Mutating a nanobody against a bacterial DsrE family protein

The starting design is a nanobody modelled against a largely helical patch of its target, a bacterial DsrE family protein.

Target: MDGQHLHILWTNADPVVFDKMVLMYAVNSLVRGWWEKVTVILWGETSRLAAADPAVKERIVLAMEQGVKFSACITCAKELGVEQALRDMGLEVISWGPPLTELLKTRAPLLTV

Starting design: QVQLQESGGGLVQPGGSLRLSCAASGFTDGILIMYWVRQAPEKGLEWVSTIIVDSGATYYKESVKGRFTVSRDNAKNTLYLQMNSLKPEDAAQYYCATTTETESGELEYYRGQGTQVTVSS

Computed backbone of the complex, before any changes:
């Protein structure tokens, strides 16, 4: 089952990269049945982008309605001052150091953008 | 004219069951998925369950897994949600939704008007 769960580590905060690559692949791959689960991990400036840009926020909320999971690293979110804003949007906010390490060590499906 | 028409909501006691239906009509684009989302008062929309039209595969939010079953009538383009062992936290407006593909490959999202589920003792 883990082989059917895609994680996308999303670090590039360019809104066009988000819209035309990250979101496009995450939503299409889920709705077309290429993956059972898709989780987008926000780490770094993408946490600020998601909290601050109304268009990005709206697209994230819609994608979550379509079943894509969005999860941000709590340490980064706190340091950038956006933790509560991300939680208010419905994002999971957790420590991602250990889970990312496990994904890497087990060679789980992980796309870094 | 595309339409998603939900029905089957109502008032039930905790532990009870309901079956929601959603009739989809007027779609000329390819329907890729059909799914249920819900909204409790003063909260945002929350994804509940998906069925992939092509494969029939189903997926569920963890908190409803084992209690809810999504299914689709092959002949009628009708989506169902069987909800068993209902809890107060399941009370919400339930919406049927779909994502379609246009001829150009663009995705379009549609959501119906919703049907109310109330769980109270």
């Amino acid at each position: 089952m883990d082989g059917q769960h895609l994680h996308i580590l999303w670090t590039n905060a360019d809104p066009v990269v988000f819209d035309k690559m990250v979101l496009m692949y995450a939503v299409n791959s889920l709705v077309r049945g290429w993956w059972e689960k898709v989780t987008v991990i926000l780490w770094g400036e993408t946490s600020r982008l998601a909290a601050a840009d109304p268009a990005v926020k709206e697209r994230i909320v819609l994608a979550m309605e379509q079943g894509v999971k969005f999860s941000a690293c709590i340490t980064c979110a706190k340091e950038l001052g956006v933790e509560q804003a991300l939680r208010d949007m419905g994002l999971e906010v957790i420590s991602w150091g250990p889970p990312l390490t496990e994904l890497l060590k087990t060679r789980a499906p992980l796309l870094t953008v | 004219q595309v339409q998603l028409q939900e029905s089957g909501g109502g008032l039930v006691q905790p532990g009870g069951s309901l079956r929601l239906s959603c009739a989809a009509s007027g779609f000329t684009d390819g329907i890729l998925i059909m799914y249920w989302v819900r909204q409790a008062p003063e909260k945002g929309l929350e994804w509940v369950s998906t069925i992939i039209v092509d494969s029939g595969a189903t997926y569920y939010k963890e908190s409803v897994k084992g209690r809810f079953t999504v299914s689709r009538d092959n002949a009628k383009n009708t989506l169902y949600l069987q909800m068993n062992s209902l809890k107060p936290e399941d009370a919400a407006q339930y919406y049927c939704a779909t994502t379609t593909e246009t001829e150009s490959g663009e995705l379009e999202y549609y959501r119906g008007q919703g049907t109310q589920v109330t769980v109270s003792s």

All structures and binding effects here are computed predictions, with no experimental measurements behind them. Numbering runs sequentially along each chain and follows no antibody scheme.

On one target helix, the binder's I33 and T99 rest on V31, its L107 meets N28, and its L32 and E101 engage R32. On another, target E65 meets the binder's V37, L45, W47, Y109 and R111, while target Q66 meets its Y35, T99 and Y109.

1. Binder L32 in CDR1 touches target R32, while Y109 in CDR3 lies against target L62 and Q66 and hydrogen-bonds to E65. Does L to I at position 32, with Y to T at position 109, help, hurt or make no difference? It is predicted to hurt. No reliable pose emerges, and neither mutation can be blamed alone.

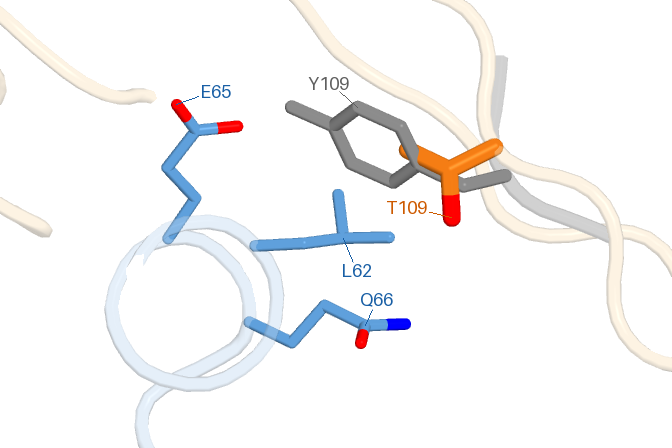
Y to T at position 109 beside target L62, E65 and Q66, with the old side chain gray, the new one orange and target residues blue. Throughout, dashed lines are the polar contacts of just the one model drawn; a bond that most other predictions lack is treated as absent in the text.

2. Binder Y35 in CDR1 rests against target Q66. Is my colleague right that Y to K at position 35 binds more poorly than the running best? Yes, according to the prediction. The binder's placement becomes uncertain, perhaps because flexible, charged lysine cannot replace a flat ring.

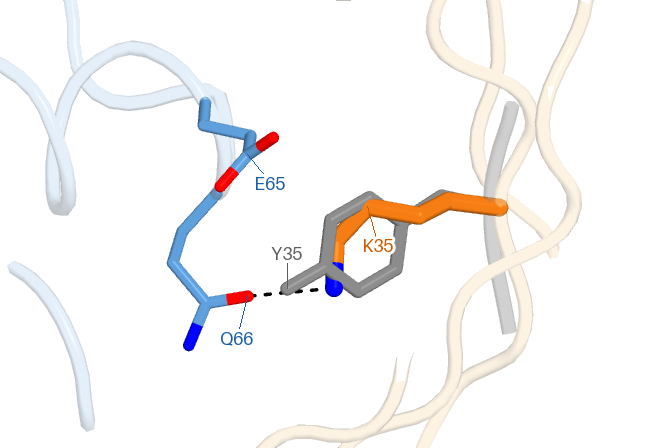
Y to K at position 35, with target E65 and Q66.

3. Binder Y35 touches target Q66, and L107 in CDR3 touches target N28. What would happen with Y to H at position 35 and L to I at position 107? Predicted binding would weaken. There is no dependable pose; the smaller ring, the shifted branch or both could be responsible.

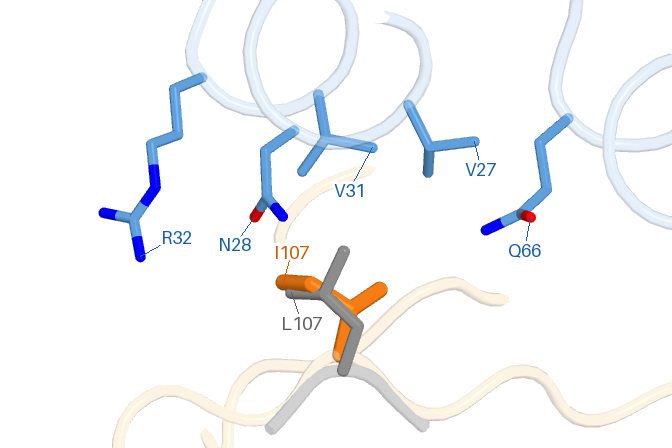
L to I at position 107, with target V27, N28, V31, R32 and Q66.

4. Binder G105 in CDR3 only grazes target R32. Does G to E at position 105 bind less or more avidly than the running best? About equally in the prediction, so it is not kept. Glutamate also just brushes R32, forming no salt bridge despite the opposite charges.

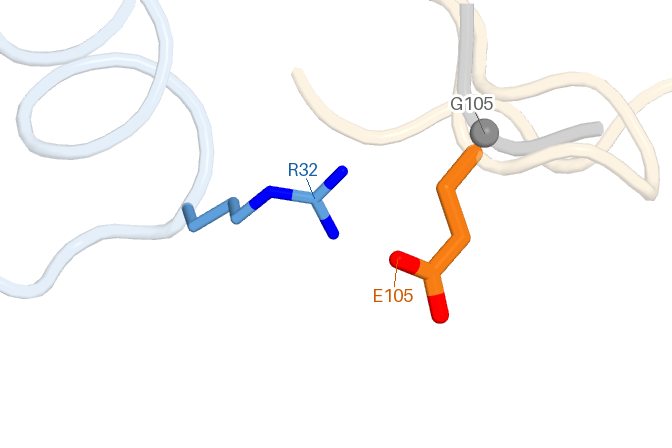
G to E at position 105, with target R32.

5. Binder I33 in CDR1 sits against target V31. What does I to W at position 33 do? It impairs predicted binding. The binder finds no convincing placement, possibly because the bulky indole crowds this hydrophobic contact.

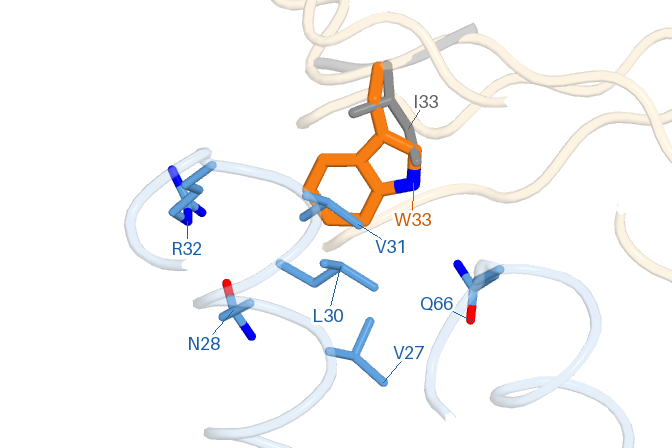
I to W at position 33, overlaid on the earlier pose, with target V31 and its neighbours.

6. Binder D54 in CDR2 has no lasting contact with the target. Is D to S at position 54 helpful, harmful or neutral? It helps predicted binding greatly, and this design becomes the running best. Serine makes no consistent contact either, though binder L32 now reaches target V31. Removing the charge may settle the loop, but the contacts hardly explain so large a gain.

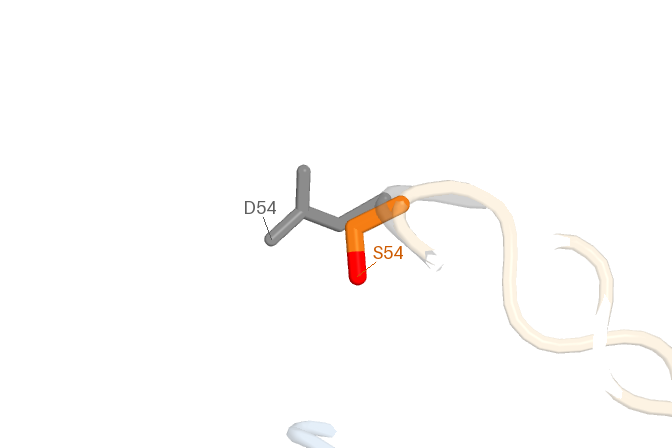
D to S at position 54, with no target residue near enough to draw.

7. Binder I52 in CDR2 skims target L30 and V31. Is it true, as my colleague thinks, that I to H at position 52 weakens binding? No, predicted binding strengthens, and H52 joins S54 in the running best. Histidine lies against V31 and hydrogen-bonds to the L30 backbone, which isoleucine's side chain cannot do, so a compact polar ring seems to suit this spot. Target R32 also loses its contact with binder L32 and gains a hydrogen bond to the backbone of binder G105.

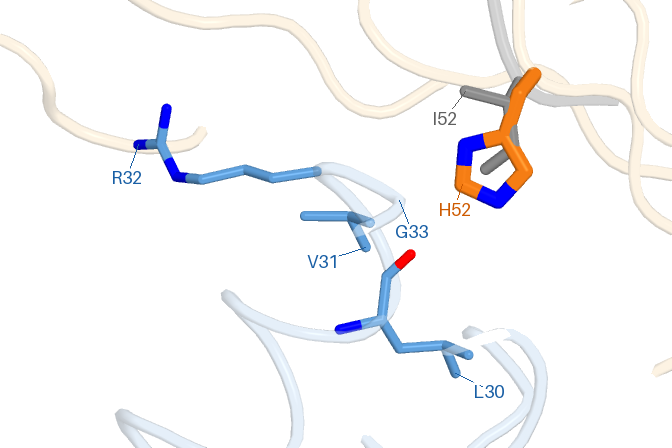
I to H at position 52, with target L30, V31, R32 and G33.

8. Binder H52 engages target L30 and V31, and E101 in CDR3 forms a salt bridge with target R32. Suppose H to K at position 52 and E to W at position 101 were introduced: what would follow? Predicted binding would weaken sharply. No trustworthy pose remains. Losing the salt bridge is a plausible cause, though the lysine may contribute.

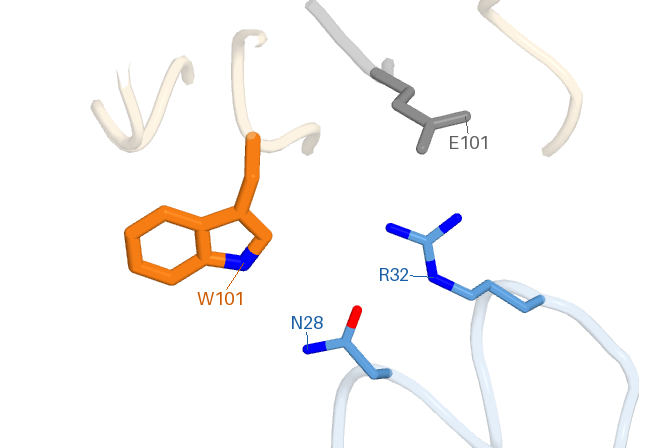
E to W at position 101, overlaid on the earlier pose, with target N28 and R32.

9. Binder I33 still touches target V31. With S54 and H52 in place, does I to W at position 33 bind less or more avidly? Far less avidly, by prediction. The pose is again unresolved, suggesting that tryptophan is too large in either background.

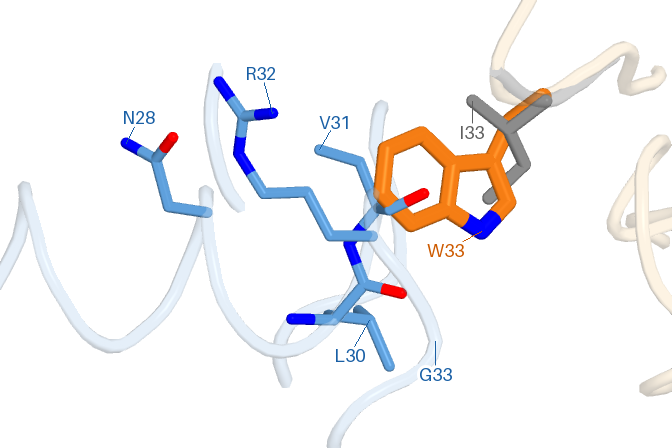
I to W at position 33, overlaid on the earlier pose, with target N28 and L30 through G33.

10. Binder T99 in CDR3 touches target V31 and hydrogen-bonds to Q66, while binder Y109 contacts target L62, E65 and Q66. What do T to V at position 99 and Y to T at position 109 do together? They enhance predicted binding, and both enter the running best. V99 keeps the V31 contact, and T109 now supplies a hydrogen bond to Q66, giving up L62 and E65. Valine may better match nonpolar V31 while T109 takes over the polar role, but neither earns the credit alone.

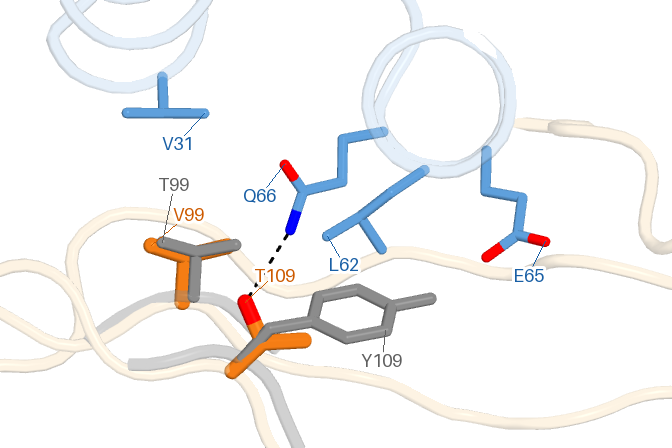
T to V at position 99 and Y to T at position 109, with target V31, L62, E65 and Q66.

11. Binder L107 now lies against target N28 and V31. Does L to S at position 107 help, hurt or change nothing? It hurts predicted binding badly. Serine scarcely reaches target N28 and R32, and the binder shifts: its I33, T50 and H52 gain contacts, while its Y35, L45 and W47 lose contacts with target Q66, E65 and G67, respectively. Leucine's bulk probably helps anchor the pose.

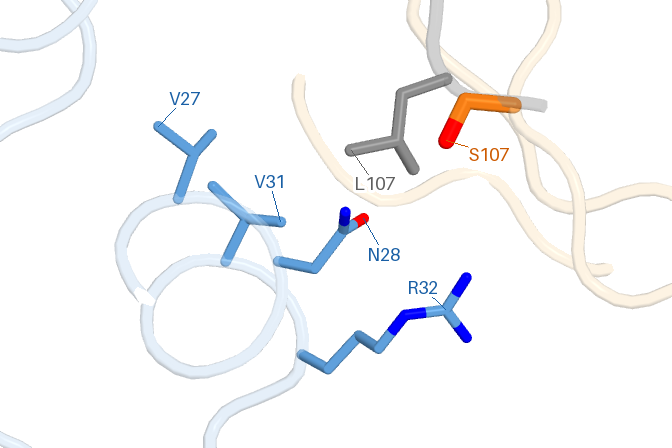
L to S at position 107, with target V27, N28, V31 and R32.

12. Binder Y35 meets target Q66, and binder L107 covers target N28 and V31. Is my colleague right to expect poorer binding from Y to F at position 35 with L to N at position 107? Yes, predicted binding falls. F35 still meets Q66, N107 hydrogen-bonds to target N28 and R32, and binder H52 bonds to the target G33 backbone. These bonds may not repay the lost hydrophobic packing, although the missing tyrosine hydroxyl could also matter.

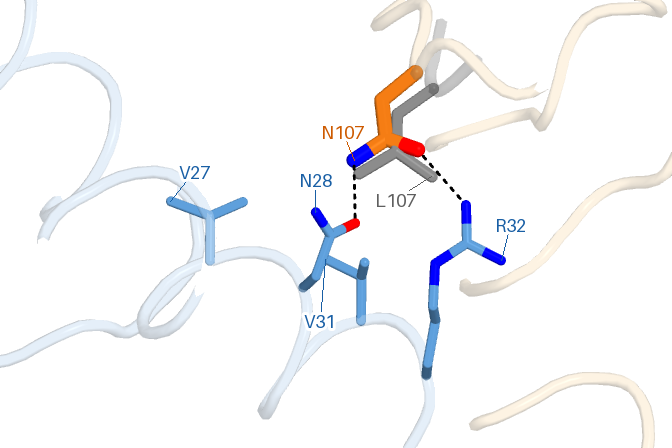
L to N at position 107, with target V27, N28, V31 and R32.

13. Suppose L to V at position 107 replaced that same leucine on target N28 and V31. What would happen? Predicted binding would drop steeply. Valine only grazes target N28 and R32, suggesting that hydrophobicity is not enough without leucine's reach.

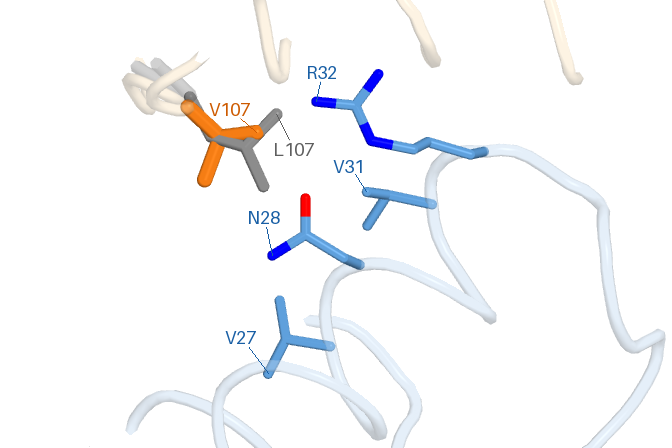
L to V at position 107, with target V27, N28, V31 and R32.

14. In the running best, H52 now rests on target G33, and E106 in CDR3 has no regular target partner. Does H to F at position 52, with E to R at position 106, bind less or more avidly? Much less avidly, the prediction says. Yet F52 covers target L30, V31 and G33, and binder V99 reaches target Q66. The cost may lie in losing histidine's polarity, reversing the charge at 106, or both.

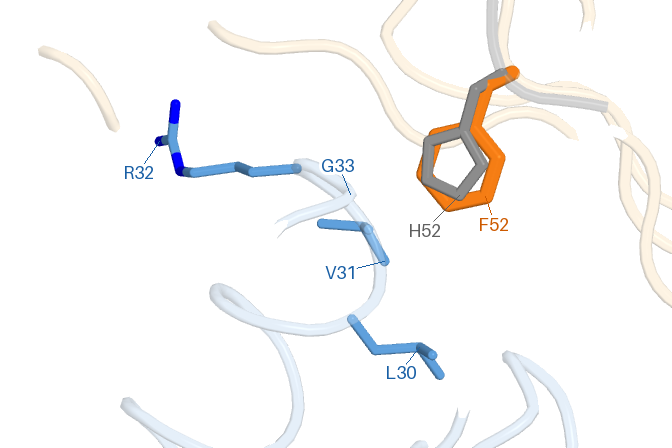
H to F at position 52, with target L30, V31, R32 and G33.

15. Binder E101 pairs with the positive charge of target R32. What does E to M at position 101 do? It severely impairs predicted binding. Uncharged methionine hardly meets R32, which points to the salt bridge as an important anchor.

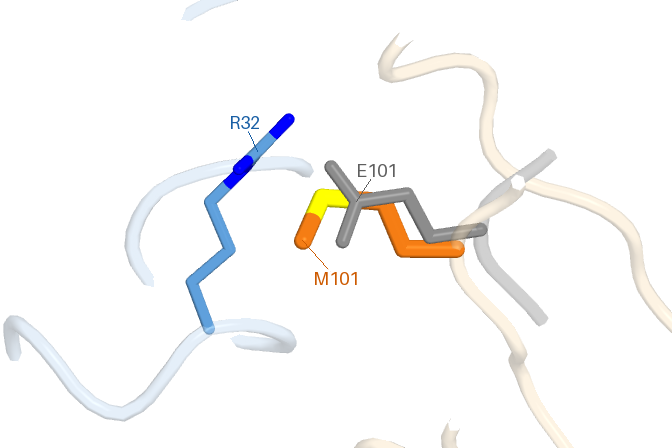
E to M at position 101, with target R32.

16. Binder G30 in CDR1 makes no persistent target contact. How would you rate G to E at position 30: helpful, harmful or neutral? It is predicted to be about neutral and is not kept. Glutamate finds no stable partner either, probably lying outside the interface.

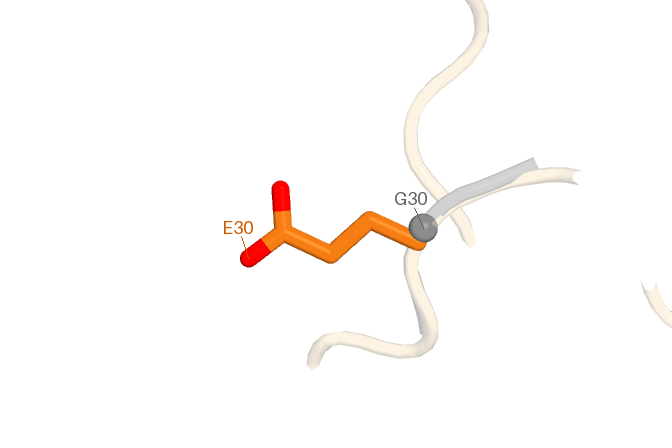
G to E at position 30, with no target residue near enough to draw.

17. Neither binder S55 in CDR2 nor S104 in CDR3 consistently touches the target. Does S to T at position 55, with S to G at position 104, weaken binding as my colleague thinks? No, predicted binding is comparable, and the running best stands. Neither replacement engages the target, which probably explains the tolerance.

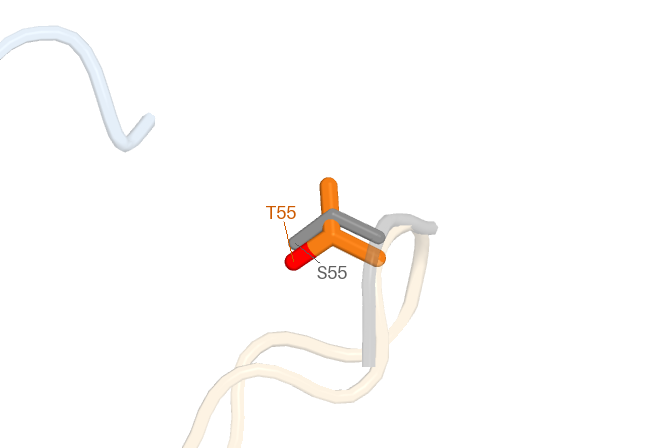
S to T at position 55, with no target residue near enough to draw.

18. Binder H52 lies against target G33. What would happen if H to Y at position 52 were introduced? Predicted binding would weaken. Tyrosine touches target L30, V31 and G33 and hydrogen-bonds to the L30 backbone, so the contacts do not explain the loss; its larger ring may fit less comfortably.

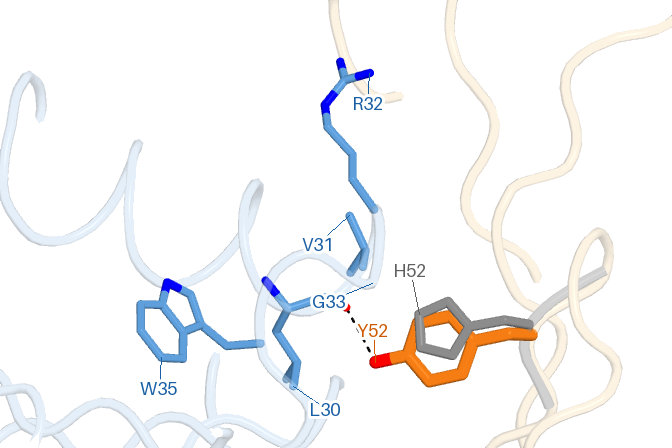
H to Y at position 52, with target L30 through G33 and W35.

The best overall is design 10, predicted to bind far better than the start, with a confidently modelled interface. It carries I to H at position 52, D to S at position 54, T to V at position 99 and Y to T at position 109.

Final design: QVQLQESGGGLVQPGGSLRLSCAASGFTDGILIMYWVRQAPEKGLEWVSTIHVSSGATYYKESVKGRFTVSRDNAKNTLYLQMNSLKPEDAAQYYCATVTETESGELETYRGQGTQVTVSS

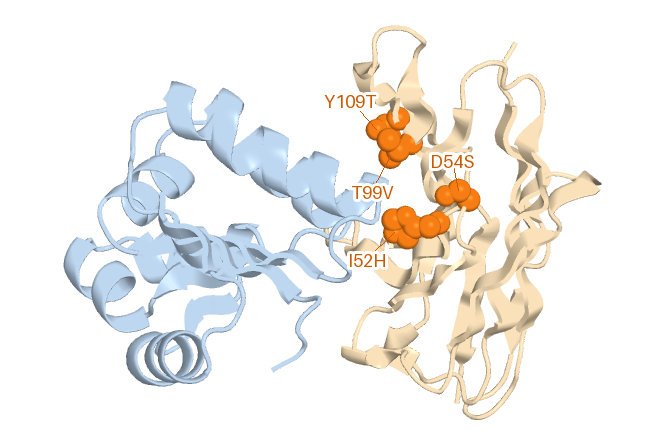
The final complex, with the target pale blue, the binder pale orange and side chains that differ from the start as orange spheres.

Around target N28, V31 and R32, the predictions favor medium-sized hydrophobic binder residues (I33, V99 and L107), plus E101 to pair with R32. They favor histidine at binder position 52, beside target G33, and serine over aspartate at 54. Target Q66 takes an aromatic ring from binder Y35 and a hydrogen bond from T109, a residue favored in combination with V99. The binder's V37, L45, W47 and R111 surround target E65, and its Y59 meets target E36, though none of these is tested by mutation.

The predictions argue against tryptophan at binder position 33, lysine at 35, larger rings at 52, loss of the charge at 101 and shorter side chains at 107. Extra contacts alone do not ensure better predicted binding.